Tuning a nanobody against a MazF-like toxin

The target, a PemK-like, MazF-like toxin of a type II toxin-antitoxin system from Micrococcales: MTKMLRGEVWRATVSEAGPKLWVVVSHNARNRGFDSVLAVRVTTTNKNAQLPTAFEVPPNECIHGWIMCDTLTEIWEDDLVEQSAVGAVSSAVMKPLESHLLAALGY

The starting nanobody: QVQLVESGGGLVQAGGSLRLSCAASGSISDFESMGWYRQAPGKQREVVATSDSDGNIYYADSVKGRFTISRDNDKNTVDLQMNNLKPEDTADYYCRAARRSSLISFNRYWGQGTQVTVSS

This is the structural model for those sequences.
Amino acid sequence: MTKMLRGEVWRATVSEAGPKLWVVVSHNARNRGFDSVLAVRVTTTNKNAQLPTAFEVPPNECIHGWIMCDTLTEIWEDDLVEQSAVGAVSSAVMKPLESHLLAALGY
Amino acid sequence: QVQLVESGGGLVQAGGSLRLSCAASGSISDFESMGWYRQAPGKQREVVATSDSDGNIYYADSVKGRFTISRDNDKNTVDLQMNNLKPEDTADYYCRAARRSSLISFNRYWGQGTQVTVSS
């Protein structure tokens, strides 16, 4: 059984045409206890770069582009297109991600 | 209740063609995405071709230029035209649809599958 963990980046197909990259943001206690996680989408299209809930991935990470923190979505194991993570992002990503996610929720 | 039913699979020689069809019990405009996946014995299920409600289309690299996904709103179907088939295309082919169920969640629907065998 594939377990997705907080900070990992997974390739999955949910509602979009084609697979997308998703950063897991849910707490690992939830991730271990359920077959789904909560994640936000990575995009290489910068048309939404001005949104207050999006931020550019810093250099030296396993992914490139922008994290769209207003795309919080439940991702299931059956959505995965690979059985291993692309990688994991560092705290240099997760810390601003948390701030942008809070902004998306109105905090 | 949503039902997806695939048809059109079978045995074909390499270089041949098949057309798969996925019939939905409801309007296909209700789904944010619909598409085709496949799974060969001993391998992971993989996305083959998908379309979303905005008209965006995705093809896996292994099928680009050979496969074409299309919608038919009159017949309420999503079809996959498969040309120049190769033995590597041998798999069970599944129709999948996704429909929003809440602000952050989608329901996923799968067909029963249709077998495609490409002989060399």

The site takes in the target's strand and loop from T13 to P19, its stretch from L72 to W76, and the acidic helix residues D78 and D79. The nanobody meets it with its binding loops, CDR1, CDR2 and CDR3, plus some framework. Swaps are always in the nanobody, and numbering runs sequentially along each chain, not by an antibody scheme. All structures and binding effects here are computed and would need experiments to confirm them.

The first mutant changes D to F at position 52 in CDR2 and R to L at position 96 in CDR3. D52 rests against target A17, while R96 hydrogen-bonds to the backbone of target T13 and V14 and forms a salt bridge with D79. Predicted affinity is far lower, with no reliable docking. Leucine cannot make those polar bonds, though the bulky phenylalanine may also matter.

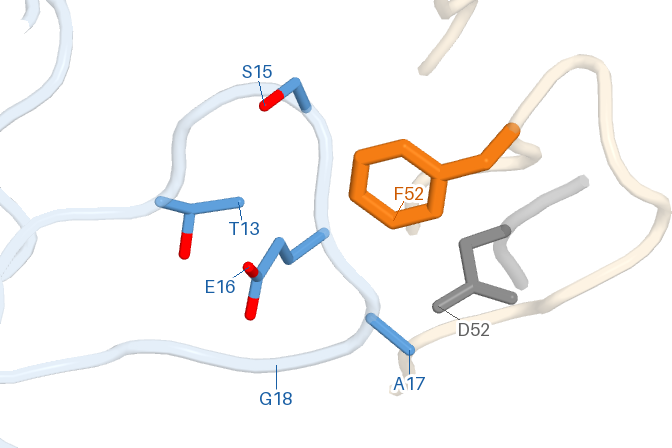
D to F at position 52 near target S15, E16 and A17, with the old side chain gray, the new one orange and the target blue. The close-ups each come from a single predicted structure, whose polar contacts are dashed; the text follows the consensus of the predictions, so the two can differ.

Next come S to L at position 33 in CDR1 and R to Y at position 108 in CDR3. S33 touches target S15. R108 bonds to the target's E74 backbone, lies against W76 and pairs with D79. Again predicted affinity falls sharply and the placement is uncertain. Tyrosine could plausibly lean on a tryptophan, but it offers D79 no positive charge.

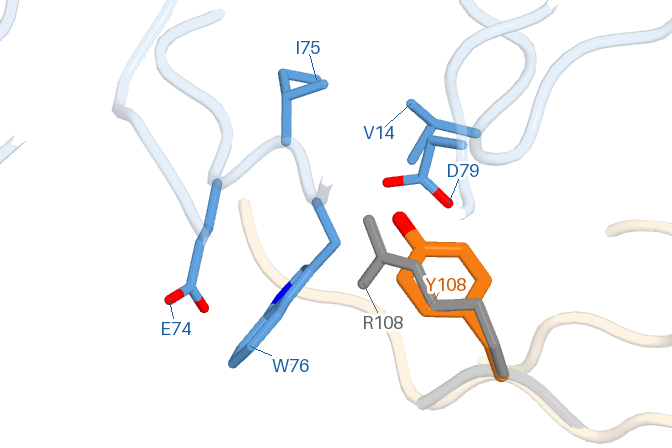
R to Y at position 108, overlaid on the earlier pose, with target E74, W76 and D79.

In CDR2, N to D at position 56 is paired with Y to E at position 58. N56 only grazes target A17, whereas Y58 covers A17, G18 and P19. Predicted affinity is lower. D56 stays peripheral and E58 no longer reaches P19, although the nanobody's D52 picks up target E16 and a bond to the A17 backbone. This small, largely nonpolar turn probably prefers a ring to a carboxylate.

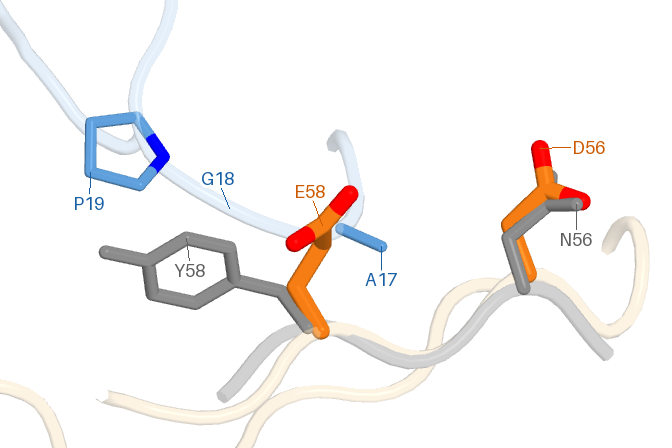
Y to E at position 58 and N to D at position 56, beside target A17, G18 and P19.

Now the swaps are R to N at position 96, the partner of target D79, and S to D at position 105 in CDR3, which hydrogen-bonds to target E74. The result is much lower predicted affinity and no dependable pose. Asparagine is short and neutral, and aspartate would face another acid, so either could be responsible.

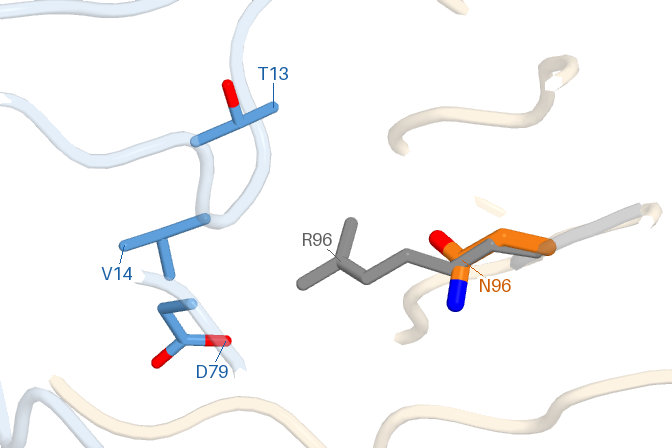
R to N at position 96, overlaid on the earlier pose, with target T13, V14 and D79.

N to L at position 56, on the fringe of target A17, comes with R to I at position 96, which bonds to T13, V14 and D79. Predicted affinity drops steeply, and the nanobody finds no convincing position. With N56 contributing so little contact, the missing arginine is the likelier cause.

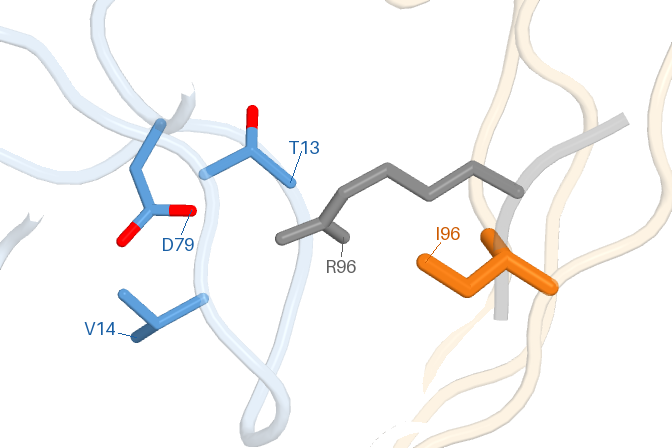
R to I at position 96, near target T13, V14 and D79.

Another mutant takes A to Q at position 98 and S to L at position 105, both in CDR3. A98 brushes target V14 and S15, and S105 bonds to E74. Predicted affinity is far lower, without a trustworthy complex. Leucine lacks serine's hydroxyl, and glutamine may be too long for the space alanine occupies.

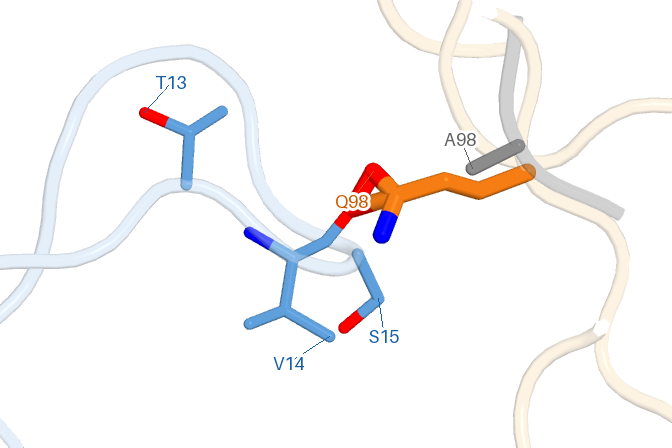
A to Q at position 98, beside target T13, V14 and S15.

Then S to E at position 33, against target S15, joins Y to W at position 58, over A17 to P19. Predicted affinity is higher, and this becomes the running best. Both new residues keep the old partners, and tryptophan's broader ring may cover the turn better, though the swaps are not tested separately. The nanobody's D52 gains target E16 and the A17 backbone bond, but that also happens in the E58 mutant, so it cannot be the whole explanation.

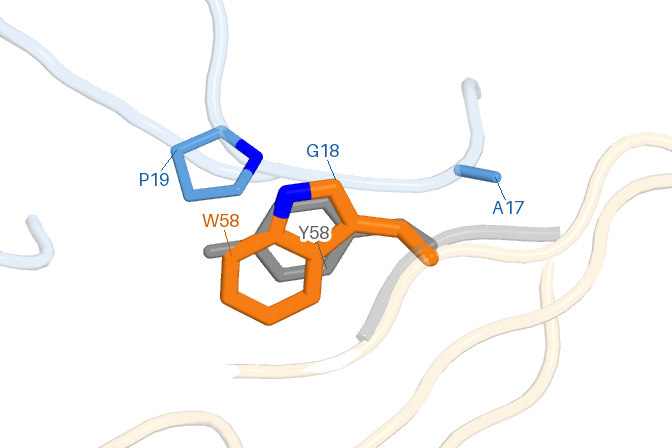
Y to W at position 58, with target A17, G18 and P19.

On this background, CDR2 receives T to H at position 50 and D to N at position 52. T50 bonds to the target's G18 backbone, and D52 holds E16 and A17. Predicted affinity goes down. H50 keeps the G18 bond and reaches target T13, as does the nanobody's Y37, but N52 merely skims S15 and A17. The additions apparently do not repay the looser hold on the loop.

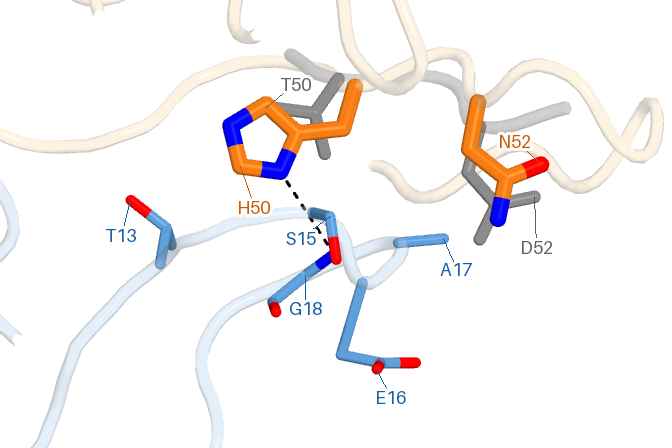
T to H at position 50 and D to N at position 52, with target T13, S15, A17 and G18.

The next pair is T to Y at position 50, bonded to target G18, and N to Y at position 56, just within reach of A17. Predicted affinity is much lower than for the running best, and the docking is unresolved. A large ring in place of threonine may crowd the target loop.

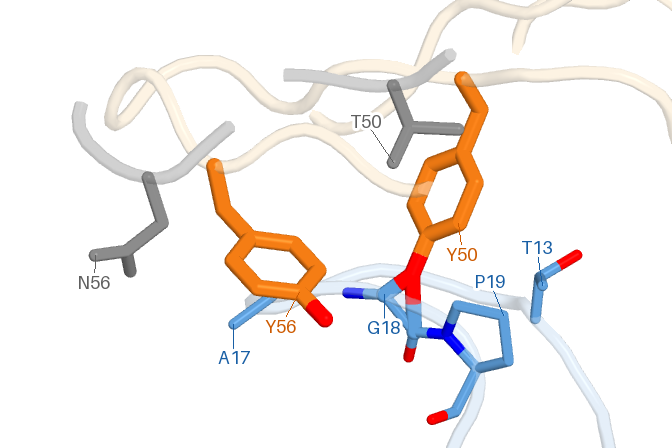
T to Y at position 50 and N to Y at position 56, near target A17, G18 and P19.

In CDR3, I to R at position 104 accompanies F to L at position 106. I104 sits against target L72 and makes a backbone-to-backbone bond with E74, while F106 spans V14, S15 and T73. There is a large fall in predicted affinity. R104 finds no lasting partner and L106 loses T73. The nanobody's V47 gains target V81, but its S105 loses E74 and its framework R45 loses a salt bridge to D78. Weaker hydrophobic packing seems to loosen the neighbouring polar contacts too.

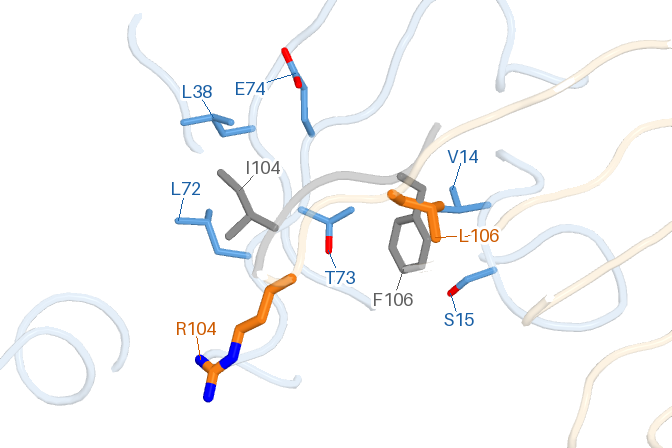
F to L at position 106 and I to R at position 104, with target V14, S15, L72, T73 and E74.

S to W at position 105 and R to L at position 108 replace residues that both bond to target E74, with R108 also engaging W76 and D79. Predicted affinity is far lower and no clear binding mode emerges. Trading a small hydroxyl and a positive charge for hydrophobic bulk probably suits this acidic surface poorly.

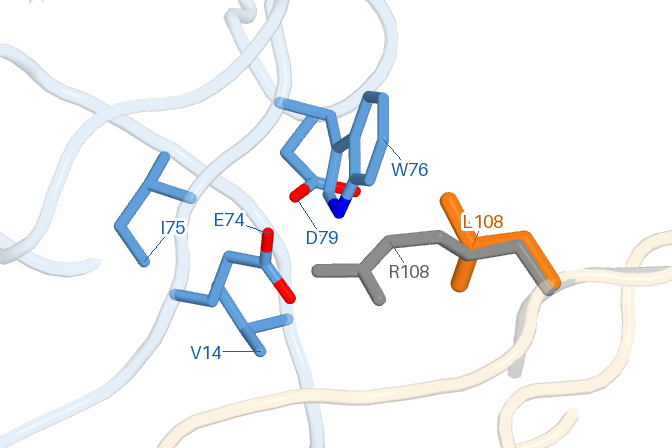
R to L at position 108, overlaid on the earlier pose, with target E74, W76 and D79.

At the rim are E to P at position 32 in CDR1 and I to T at position 57 in CDR2, whose old residues lightly touch target S15 and A17 respectively. Predicted affinity decreases. Those faint contacts persist, but the nanobody's R45 loses its bridge to target D78. The local contacts do not explain why, though proline might reshape CDR1.

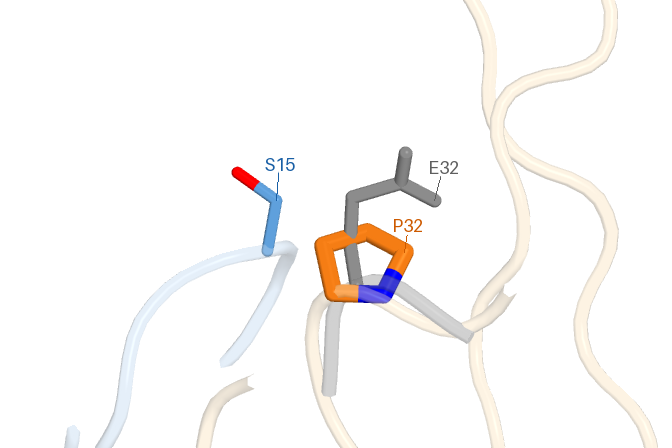
E to P at position 32, beside target S15.

R to Y at position 96 and R to S at position 108 change both arginines that pair with target D79 and bond to the T13 and E74 backbones. Predicted affinity plunges, leaving no credible pose. Hydroxyls can donate hydrogen bonds, but cannot balance the aspartate's charge.

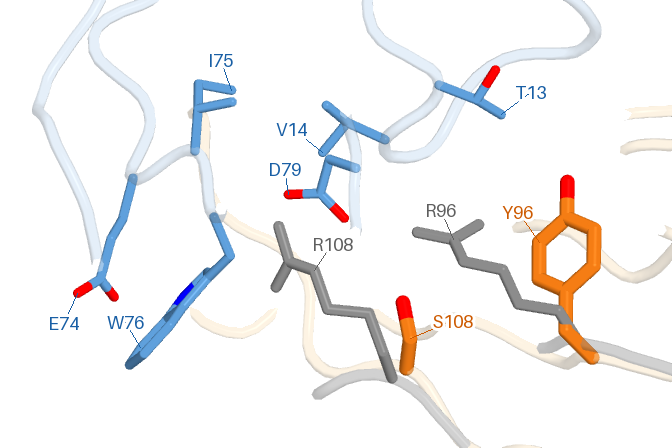
R to S at position 108 and R to Y at position 96, overlaid on the earlier pose, with target T13, E74, W76 and D79.

The following mutant has E to D at position 32 and A to V at position 98, where the old residues graze target S15 and V14 respectively. Predicted affinity rises, making this the running best, with E33 and W58 retained. D32 still skims S15, and V98 lightly touches both V14 and S15. Valine may fill a small gap, but the contacts change too little to explain the gain or assign it to one swap.

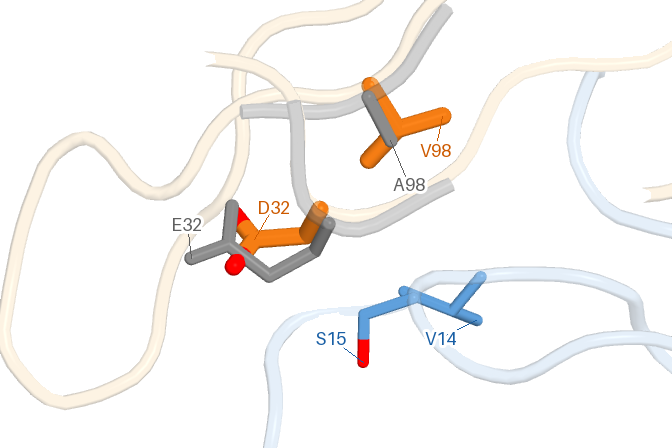
A to V at position 98 and E to D at position 32, with target V14 and S15.

R to N at position 96 returns, now with I to S at position 104. The old residues hold target T13 and D79, and L72 and E74, respectively. Predicted affinity is far below the running best, and the placement is unreliable. Serine could still make the backbone bond, so the likely costs are the lost hydrophobic bulk and the lost charge.

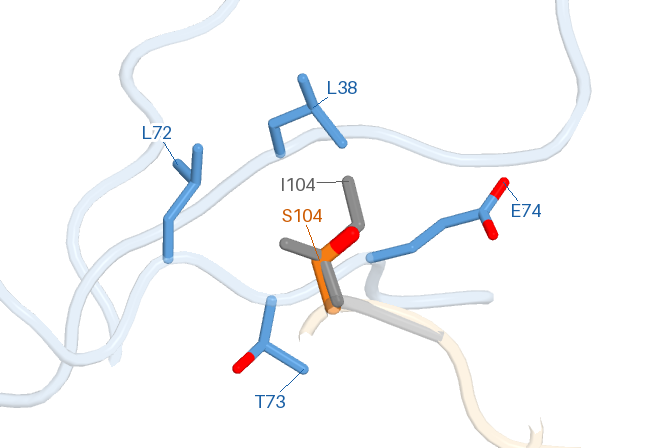
I to S at position 104, overlaid on the earlier pose, with target L38, L72, T73 and E74.

D to N at position 32 goes with S to F at position 51 in CDR2, residues in marginal contact with target S15 and A17 respectively. Predicted affinity is about the same, and the running best stands. Both contacts remain marginal, suggesting that neither side chain bears much of the load.

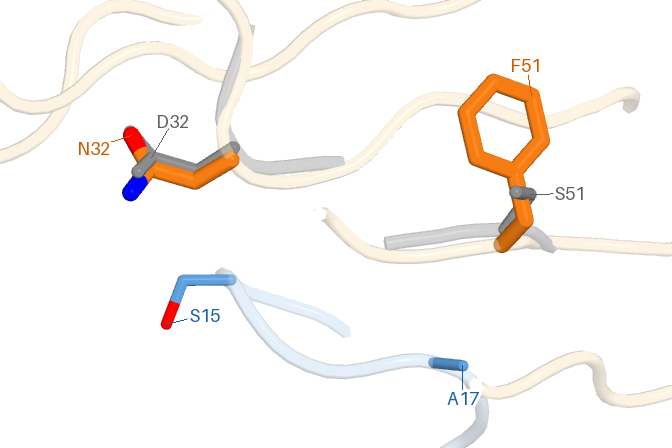
D to N at position 32 and S to F at position 51, near target S15 and A17.

Next are E to N at position 33, against target S15, and T to W at position 50, which touches A17 and bonds to G18. Predicted affinity is much lower. N33 bonds to the target's S15 and E16 backbone, and W50 reaches T13 and bonds to the V14 and E16 backbone. However, the G18 bond goes, the nanobody's D52 loses E16 and its A17 bond, and its W58 loses A17. Bulk at position 50 probably displaces the loop, costing more than the new bonds return.

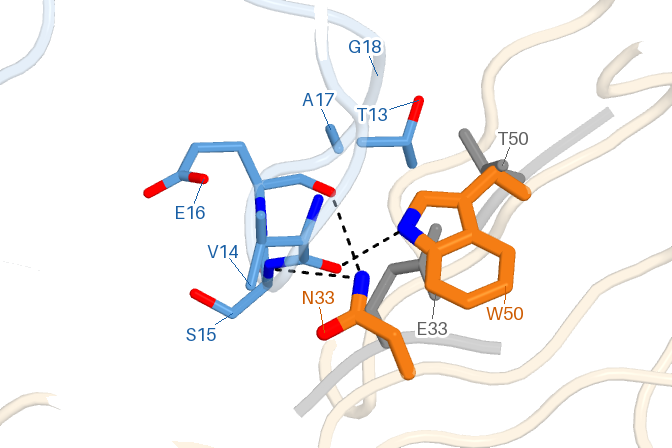
E to N at position 33 and T to W at position 50, with target T13 through G18.

E to D at position 33, touching target S15, is combined with I to L at position 104, which holds L72 and E74. Predicted affinity is essentially unchanged, so neither swap is kept. Both residues preserve their contacts, while the nanobody's D32 and V98 settle closer to target S15 and V14. Similar chemistry seems sufficient at both positions.

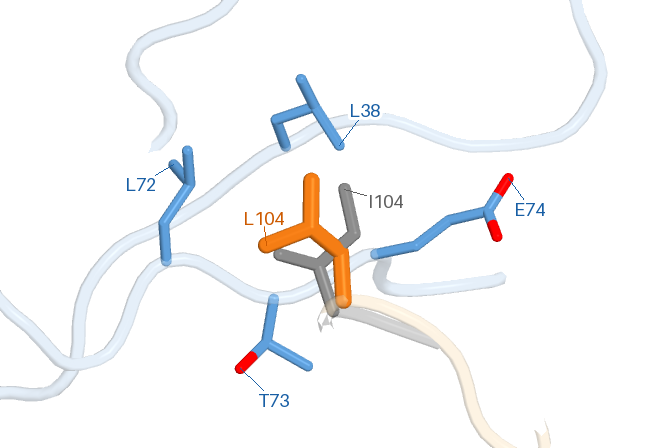
I to L at position 104, with target L38, L72, T73 and E74.

I to V at position 104, beside target L72 and E74, comes with R to P at position 108, the partner of E74, W76 and D79. Predicted affinity falls a long way, with no well-defined complex. Valine is a modest trim, whereas proline removes the charge and constrains the backbone, making it the stronger suspect.

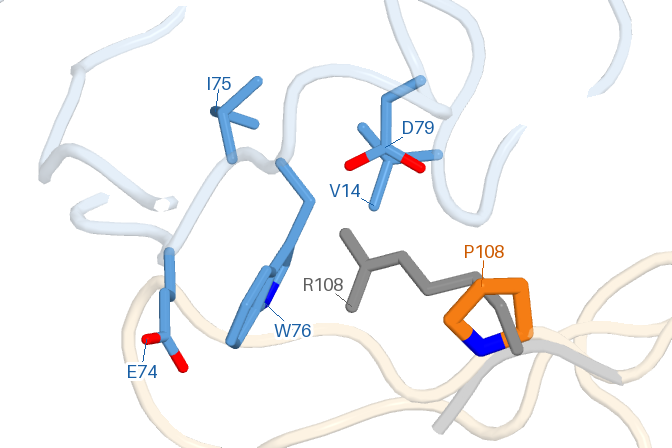
R to P at position 108, overlaid on the earlier pose, with target E74, W76 and D79.

The best design overall carries E to D at position 32, S to E at position 33, Y to W at position 58 and A to V at position 98. Its interface is modelled with confidence, and its predicted affinity is far higher than the starting nanobody's.

The final sequence: QVQLVESGGGLVQAGGSLRLSCAASGSISDFDEMGWYRQAPGKQREVVATSDSDGNIWYADSVKGRFTISRDNDKNTVDLQMNNLKPEDTADYYCRAVRRSSLISFNRYWGQGTQVTVSS

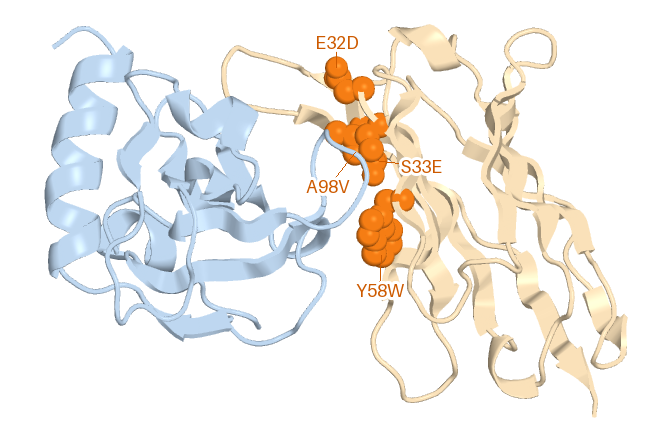
The final complex, with the target pale blue, the nanobody pale orange and the side chains that differ from the start as orange spheres.

The predictions favor a CDR3 that matches the target's acids and nearby nonpolar patches. That means arginines at positions 96 and 108 for target D79, a small hydrogen-bond donor at 105 for E74, isoleucine or leucine at 104 against L72, and phenylalanine at 106 across V14, S15 and T73. Framework R45 adds a salt bridge to target D78. Along the target's S15 to P19 loop, they favor an acid at nanobody position 33, compact threonine at 50, aspartate at 52 and a broad aromatic at 58, with a small hydrophobic residue at 98 nearby.

Every mutant that removes either CDR3 arginine, replaces S105 or puts a ring at position 50 has lower predicted affinity, so these are the clearest changes to avoid, along with polar side chains at 104. Since swaps always come in pairs, these single-position preferences remain inferences. The predicted gains come from adjusting residues around the target's loop while leaving the CDR3 anchors intact.